# Reshaping a nanobody against an Hpt domain

A histidine exposed on a helix is the hallmark of an Hpt domain, and just such a residue lay in the largely helical site studied here. The target was a probable Hpt-containing signal transduction protein from Idiomarina, and the binder was a nanobody. All structures and binding effects were computed rather than measured, so they may be mistaken.

Target sequence: MSSNSAQIDFNRGLRHCDNQHSLYREVLNCYLEQFAPLLNTEDLLEDVEAARLKLHTLKSLSATIGATDLSLLAAQLFKDWQLKTYEQRIEAVTQVNAELAAVNEKIASYCNDVVPDD

Starting nanobody: QLQLQESGPGLVKPSETLSLTCTVSGGSSIRSFLFWGWIRQPPGKGLEWIGHILFTGFAYYEPSLENRVTISVDTSKNQFSLKLSSVTAADTAVYYCARERANLSFDHRGQGTLVTVSS

Co-folded model of the target and the binder:
């Protein structure tokens, strides 16, 4: 059985950025700025349009940086958000946050260890 | 200085395909920035994001438009394009191409081109 650990494929993310390390690092830092504070279930429940935008952003940026599994989870949550019950929304956000926290940790480690050389 | 210019037909018949091209000039290469996007402003409404493309060819779209939209890029021509199929009067808008920052905010956009969908 596969583990529930989040995966980020830094080589895929670099390929999306034409192997330009400084560009990739810039995208990774913007990702952390937006998503190091994990998704807040109350905020998402309060404002459907803000929730839609936040999940869309998570989907797109996760794919860009090489976090393909997280992007798929965000896409599913985005697609089904208005169809979910309250309890389903809580459970889904909890699942996404677990993956997102793991991805954020790997990004922080990567950015601390890598000096851009484009 | 970076310049973005939209080009394409200003009048499109219902059910046909809206097709626009954005040309990037002013000394900037499309490869120098990651995200290139399309937005529109229907009459009397705010700006609506359509989608964007990475200069490497990966595109992402607004979900409500996903089944009708294609964005493509040609780095050799310093251009990216928009195709929106099966248009209706609801697709009448001023269309802008734009450069997006990594946080998906726009820092530059073209002057816009009005596309009217009418019989």

Residues are numbered sequentially along each chain, not by an antibody scheme. In each round a script made substitutions in the parent sequence, meaning the best design so far, and the variant was compared with that parent.

## Round 1

L104M, in the binder's CDR3, came out ahead in the prediction. Both leucine and methionine rested against target Thr57, so the contacts did not explain the gain, although the flexible, unbranched methionine may have fitted that surface more easily. This variant became the parent sequence.

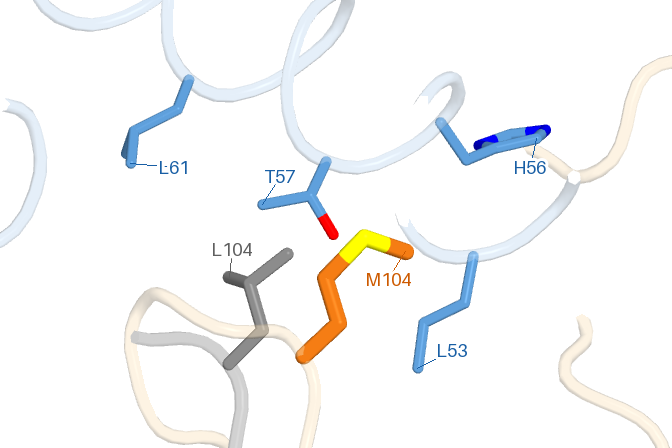
L104M is shown with the old side chain in gray, the new one in orange, and target Leu53, His56, Thr57 and Leu61 in blue. These views use one predicted model apiece and draw its polar contacts as dashes; the description keeps to bonds found in a majority of the models.

## Round 2

R31K/N103D, in CDR1 and CDR3, left the prediction about level and was not kept. Binder Arg31 had formed a salt bridge with target Asp18, whereas lysine found no steady partner despite its positive charge. Binder position 103 only brushed target Cys30 and Gln34, before and after. In this pairing, the salt bridge appeared dispensable.

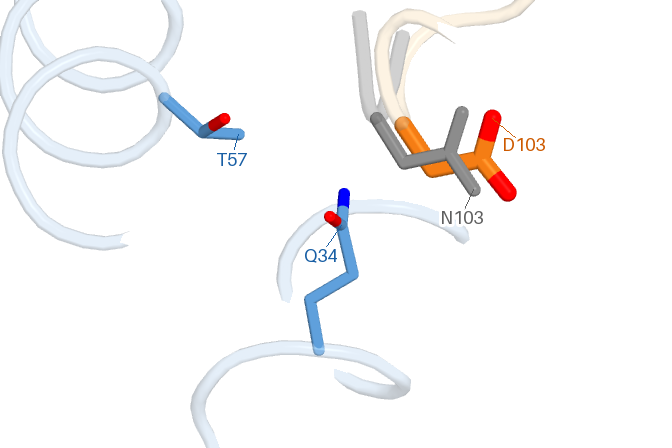
N103D is shown near target Gln34 and Thr57.

## Round 3

With F58N in CDR2, the modelled interface deteriorated. The phenylalanine ring had lain against target His16, which the smaller, polar asparagine hardly reached. Nearby binder Thr56 also lost its packing against target Asp18, suggesting that the ring had helped seat the loop. The parent sequence stood.

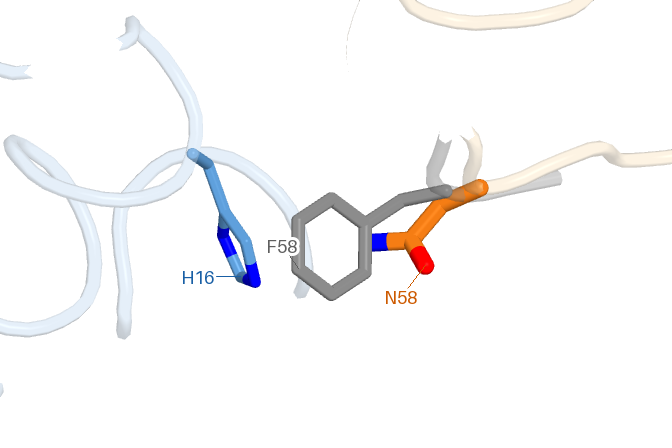
F58N is shown beside target His16.

## Round 4

The CDR1 pair R31A/L34W was computed to be strongly unfavorable and was discarded. The variant could not be placed reliably on the target, so its contacts were unknown. Alanine could not reproduce the salt bridge to target Asp18, and tryptophan may have been too bulky where binder Leu34 had grazed target Cys17, Leu23 and Val27.

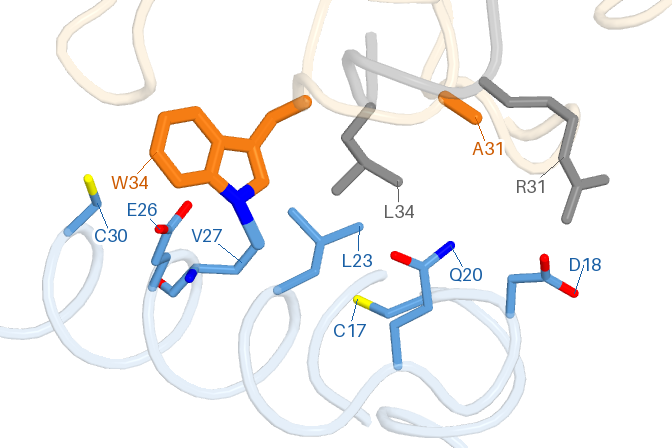
R31A/L34W is shown with target Cys17, Asp18, Leu23, Val27 and their neighbors.

## Round 5

R31Y/Y61E, in CDR1 and CDR2, came out behind in the prediction and was dropped. It removed the arginine paired with target Asp18 and put a negative charge where binder Tyr61 had skimmed target His56 and Lys59. No dependable pose emerged to show which change mattered.

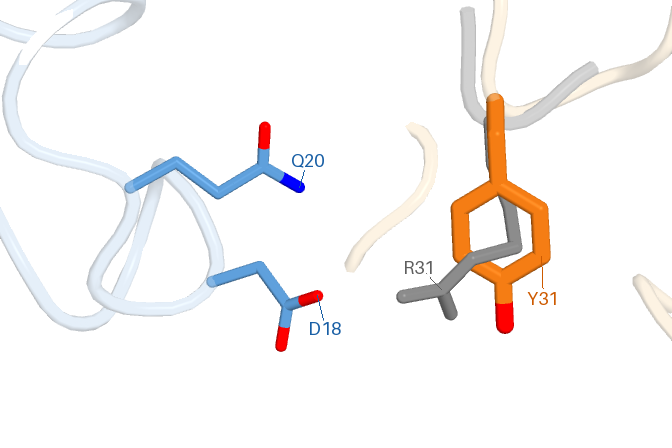
R31Y is overlaid on the parent's pose near target Asp18 and Gln20.

## Round 6

The modelled interface deteriorated with T56N/F58L in CDR2, so the parent sequence stayed. Binder Thr56 had hydrogen-bonded to the backbone of target His16 while nestling against His16 and Asp18, and binder Phe58 had also covered that histidine. The variant's placement was uncertain, but losing threonine's branched shape, the flat ring or both may have spoiled this fit.

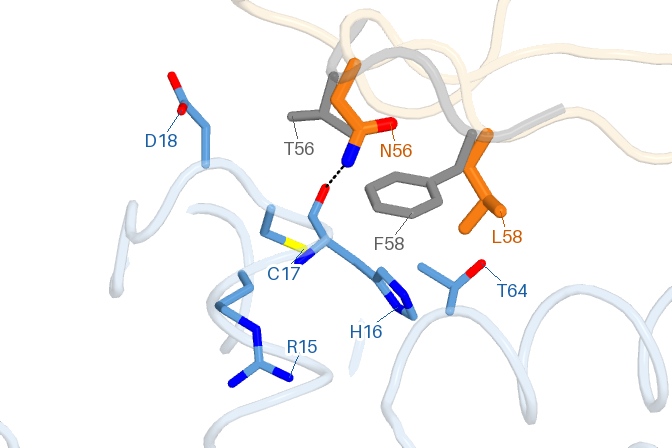
T56N/F58L is shown with target Arg15, His16, Cys17, Asp18 and Thr64.

## Round 7

F35Y/T56N, in CDR1 and CDR2, fell far behind in the prediction and was not retained. Binder Phe35 had pressed against target Leu61, a hydrophobic contact where an added hydroxyl might have lacked a partner. Threonine's fit against target His16 was again at stake, and with no trustworthy pose the effects could not be separated.

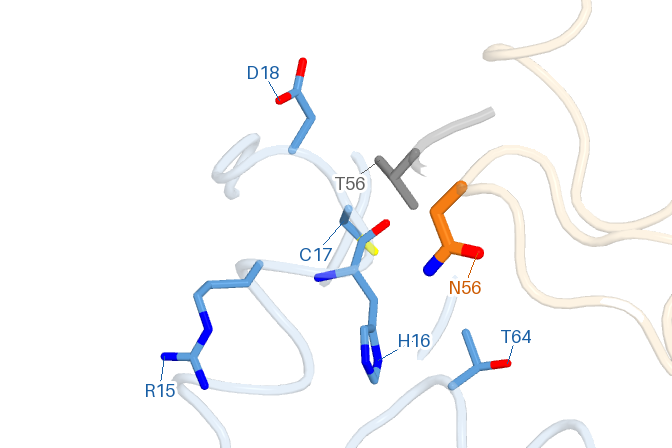
T56N is shown among target Arg15, His16, Cys17, Asp18 and Thr64.

## Round 8

F58S/M104S, in CDR2 and CDR3, was computed to be unfavorable and was set aside. Small, polar serines replaced the side chains that had leaned on target His16 and Thr57. This probably removed packing surface from separate parts of the site, though no reliable complex was available to confirm it.

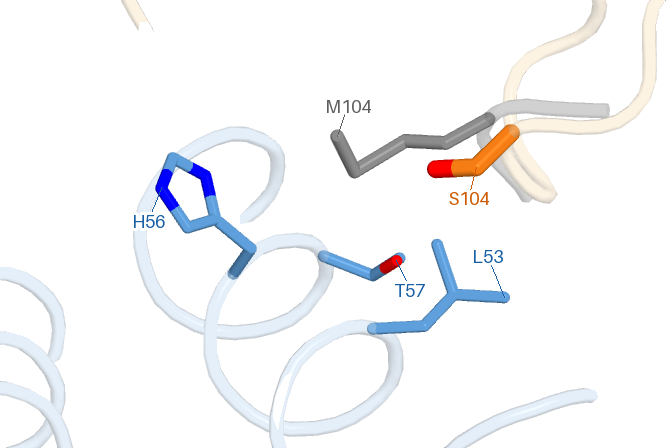
M104S is overlaid on the parent's pose beside target Leu53, His56 and Thr57.

## Round 9

L34F/M104F, in CDR1 and CDR3, came out behind in the prediction, leaving the parent sequence unchanged. Binder Leu34 had lightly touched the surface around target Leu23 and Val27, while binder Met104 had met target Thr57. Rigid rings may have fitted poorly at either spot, but the variant's pose was unresolved.

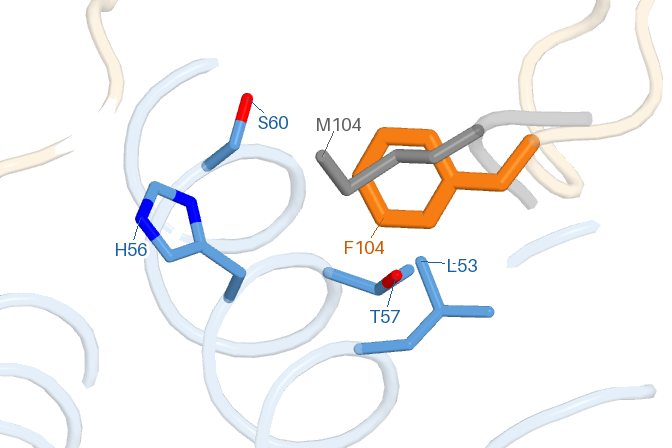
M104F is overlaid on the parent's pose with target Leu53, His56, Thr57 and Ser60.

## Round 10

With F58N/A102F, in CDR2 and CDR3, the modelled interface improved. Binder Ala102 had packed only against target Cys30. Phenylalanine spread across target Glu26, Val27 and Cys30, and its backbone hydrogen-bonded to target Gln34. Binder Asn58 again scarcely reached target His16.

Because F58N alone had been unfavorable on the same parent in round 3, the gain pointed to A102F, whose ring presumably covered helix surface beyond alanine's reach. Both substitutions entered the parent sequence.

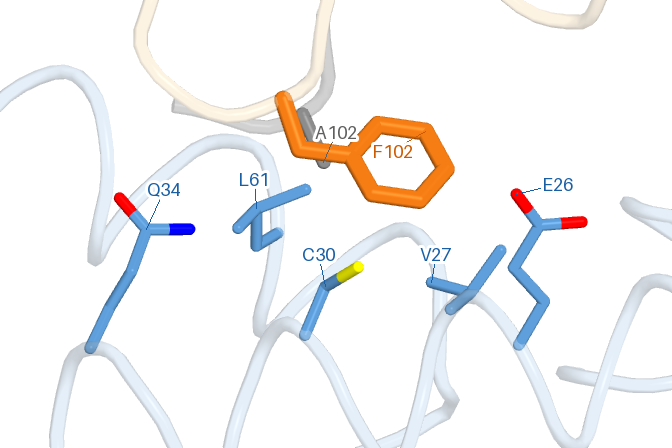
A102F is shown with target Glu26, Val27, Cys30, Gln34 and Leu61.

## Round 11

E100Q/S105R in CDR3 made no appreciable difference to the prediction and was not adopted. Neither position held a steady contact with the target before or after, which may explain why the shift toward positive charge mattered little here.

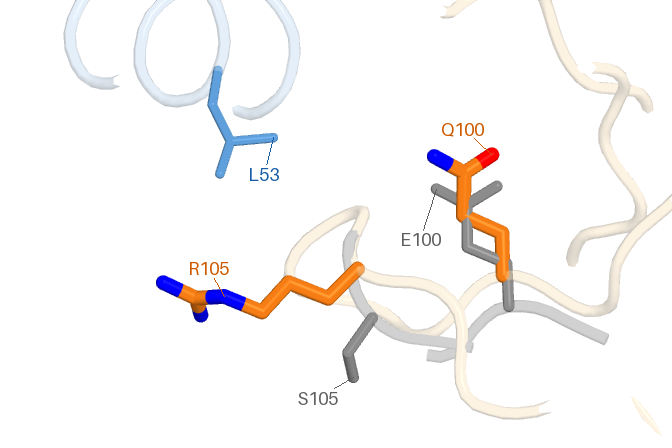
E100Q/S105R is shown with target Leu53.

## Round 12

R31H in CDR1 was computed to be highly unfavorable, and arginine stayed. Histidine is shorter and mostly neutral, making it a poor salt-bridge partner for target Asp18, and the variant had no credible pose. Yet lysine had lost that bridge in round 2, alongside N103D, without evident cost. A long, positive side chain may therefore have mattered more than the bridge itself.

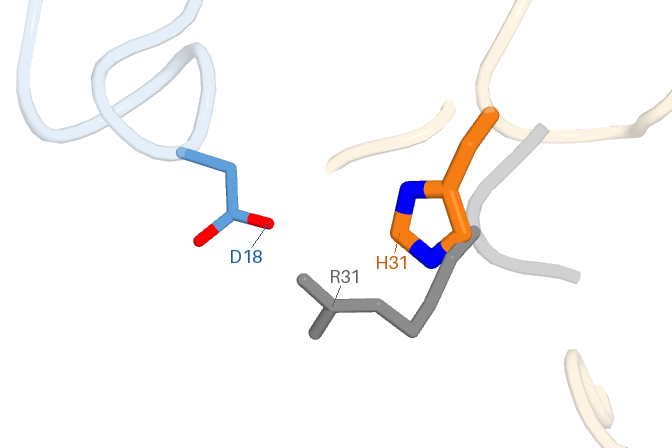
R31H is shown beside target Asp18.

## Round 13

The modelled interface deteriorated sharply with H52T/S105R, in CDR2 and CDR3, and the pair was rejected. Binder His52 had hydrogen-bonded to target Ser60, while binder Ser105 had made no lasting contact. The variant could not be positioned with confidence, so the cause remained open.

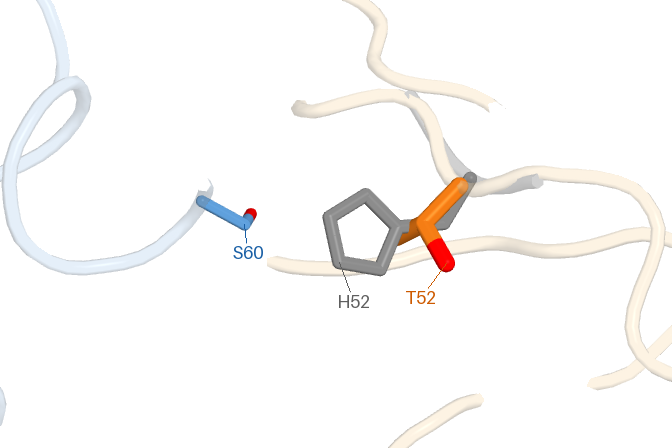
H52T is overlaid on the parent's pose near target Ser60.

## Round 14

H52T/E100Q, in CDR2 and CDR3, came out ahead in the prediction and became the parent sequence. Neither new residue touched the target steadily. The hydrogen bond to target Ser60 disappeared, as did the packing of binder Pro63 against target His56. However, binder Asn58 now settled against target His16, and binder Tyr60 hydrogen-bonded to the backbone and side chain of target Thr64.

The benefit thus seemed indirect, perhaps a reseating of CDR2. Each substitution had fared differently when paired with S105R, and neither was tested alone, so the credit belonged to the pair.

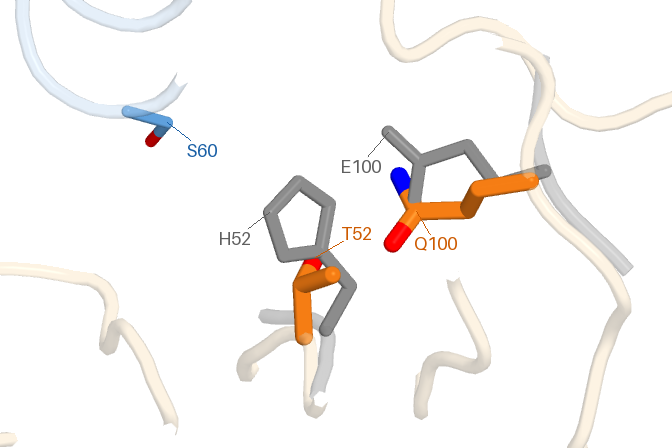
H52T/E100Q is shown with target Ser60.

## Round 15

F55H in CDR2 landed far behind in the prediction and was not kept. Phenylalanine had packed against target Asp18 and Leu23, which the more polar histidine only grazed. The pose shifted: binder Leu34 and Phe35 gained packing around target Val27, but binder Leu54 lost target His16, and binder Tyr60 lost target Ala63 and its hydrogen bond to the Thr64 backbone. The hydrophobic ring had probably anchored the wider loop.

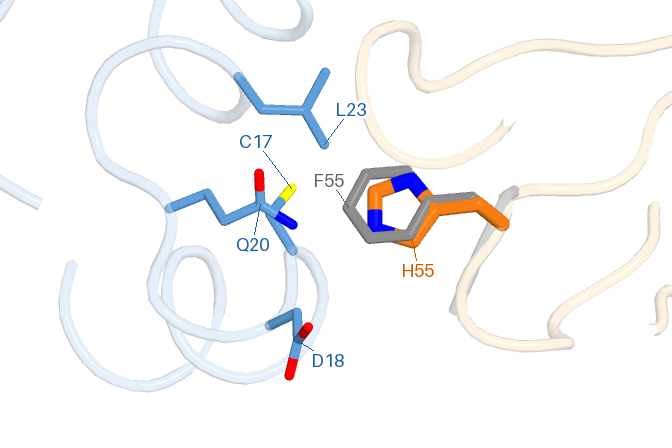
F55H is shown with the parent laid onto the variant's pose, near target Cys17, Asp18, Gln20 and Leu23.

## Round 16

F55V/T56L in CDR2 was computed to be very unfavorable, and the parent sequence was retained. Valine, though hydrophobic, may have been too short to reach target Asp18 and Leu23. Leucine lacked threonine's hydroxyl for bonding to the backbone of target His16. Without a dependable pose, either explanation remained possible.

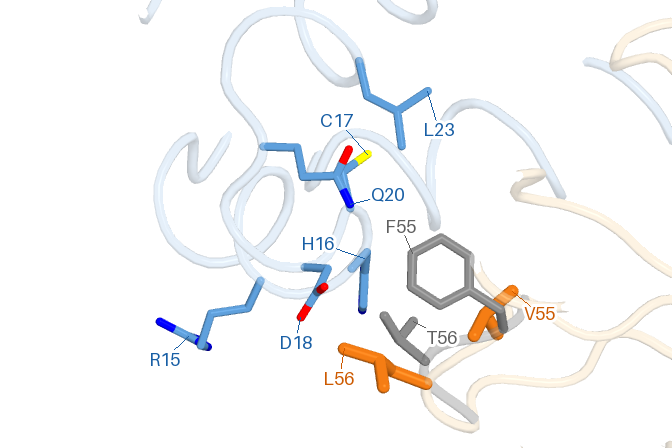
F55V/T56L is overlaid on the parent's pose with target His16, Asp18, Leu23 and their neighbors.

## Round 17

With F35N/Y60R, in CDR1 and CDR2, the modelled interface deteriorated greatly, and neither substitution was carried forward. Binder Phe35 had lain against target Leu61 and Thr64, while binder Tyr60 had covered target Ser60 and Ala63 and hydrogen-bonded to Thr64. No convincing pose remained. Trading rings for an amide and a charge plausibly suited this uncharged patch poorly.

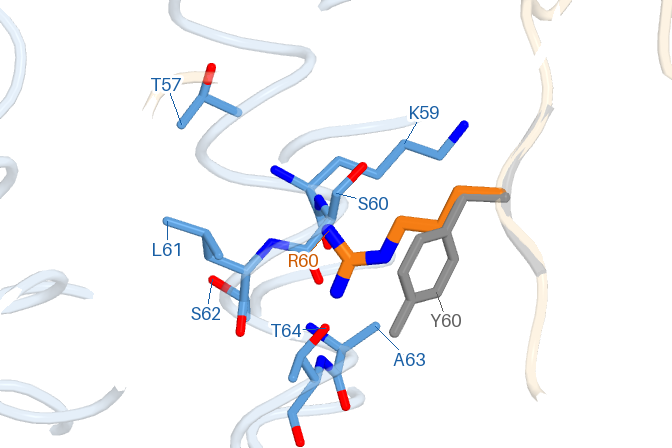
Y60R is overlaid on the parent's pose with target Lys59, Ser60, Ala63, Thr64 and their neighbors.

## The resulting design

The best design was the round 14 variant, carrying H52T/F58N/E100Q/A102F/L104M. It came out far ahead of the starting nanobody in the prediction, with moderate confidence in its modelled interface.

Final nanobody: QLQLQESGPGLVKPSETLSLTCTVSGGSSIRSFLFWGWIRQPPGKGLEWIGTILFTGNAYYEPSLENRVTISVDTSKNQFSLKLSSVTAADTAVYYCARQRFNMSFDHRGQGTLVTVSS

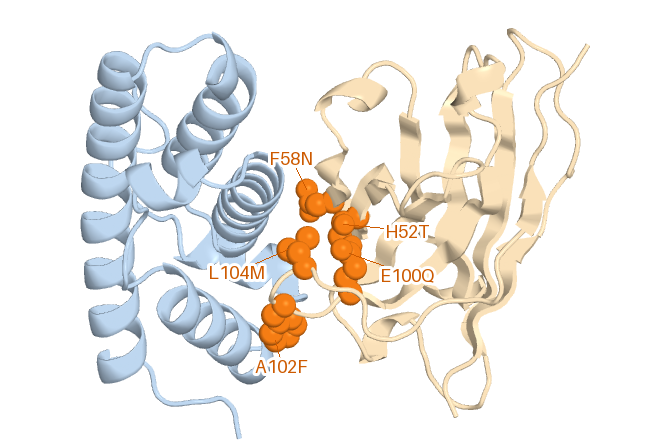
The whole complex is shown with the target in pale blue, the binder in pale orange and the side chains that differ from the start as orange spheres.

## What the target wants from a binder

Along the target's helices, the predictions favored hydrophobic coverage from CDR3: phenylalanine at binder position 102 against target Glu26, Val27 and Cys30, and flexible methionine at 104 against target His56, Thr57, Ser60 and Leu61. The favored design also kept aromatic Phe35 and Tyr60 around target Thr64. Its framework residues Trp49, Glu62 and Pro63 met target His56, Arg52 and Phe78 respectively, but were never varied.

Around target His16, Asp18 and Leu23, the predictions favored a hydrophobic ring at binder position 55 and a long, positive side chain at 31. Threonine at 56 supplied a hydrogen bond to the target backbone, although it was only ever replaced alongside other changes. Binder Thr52 and Gln100 were favored together, without steady contacts of their own.

The clearest things to avoid were histidine at binder position 31 or 55, and F58N on its own. On the less direct evidence of paired substitutions, the predictions also disfavored aromatic bulk at 34, serine or phenylalanine at 104, and the replacements tried for Phe35, Thr56 and Tyr60.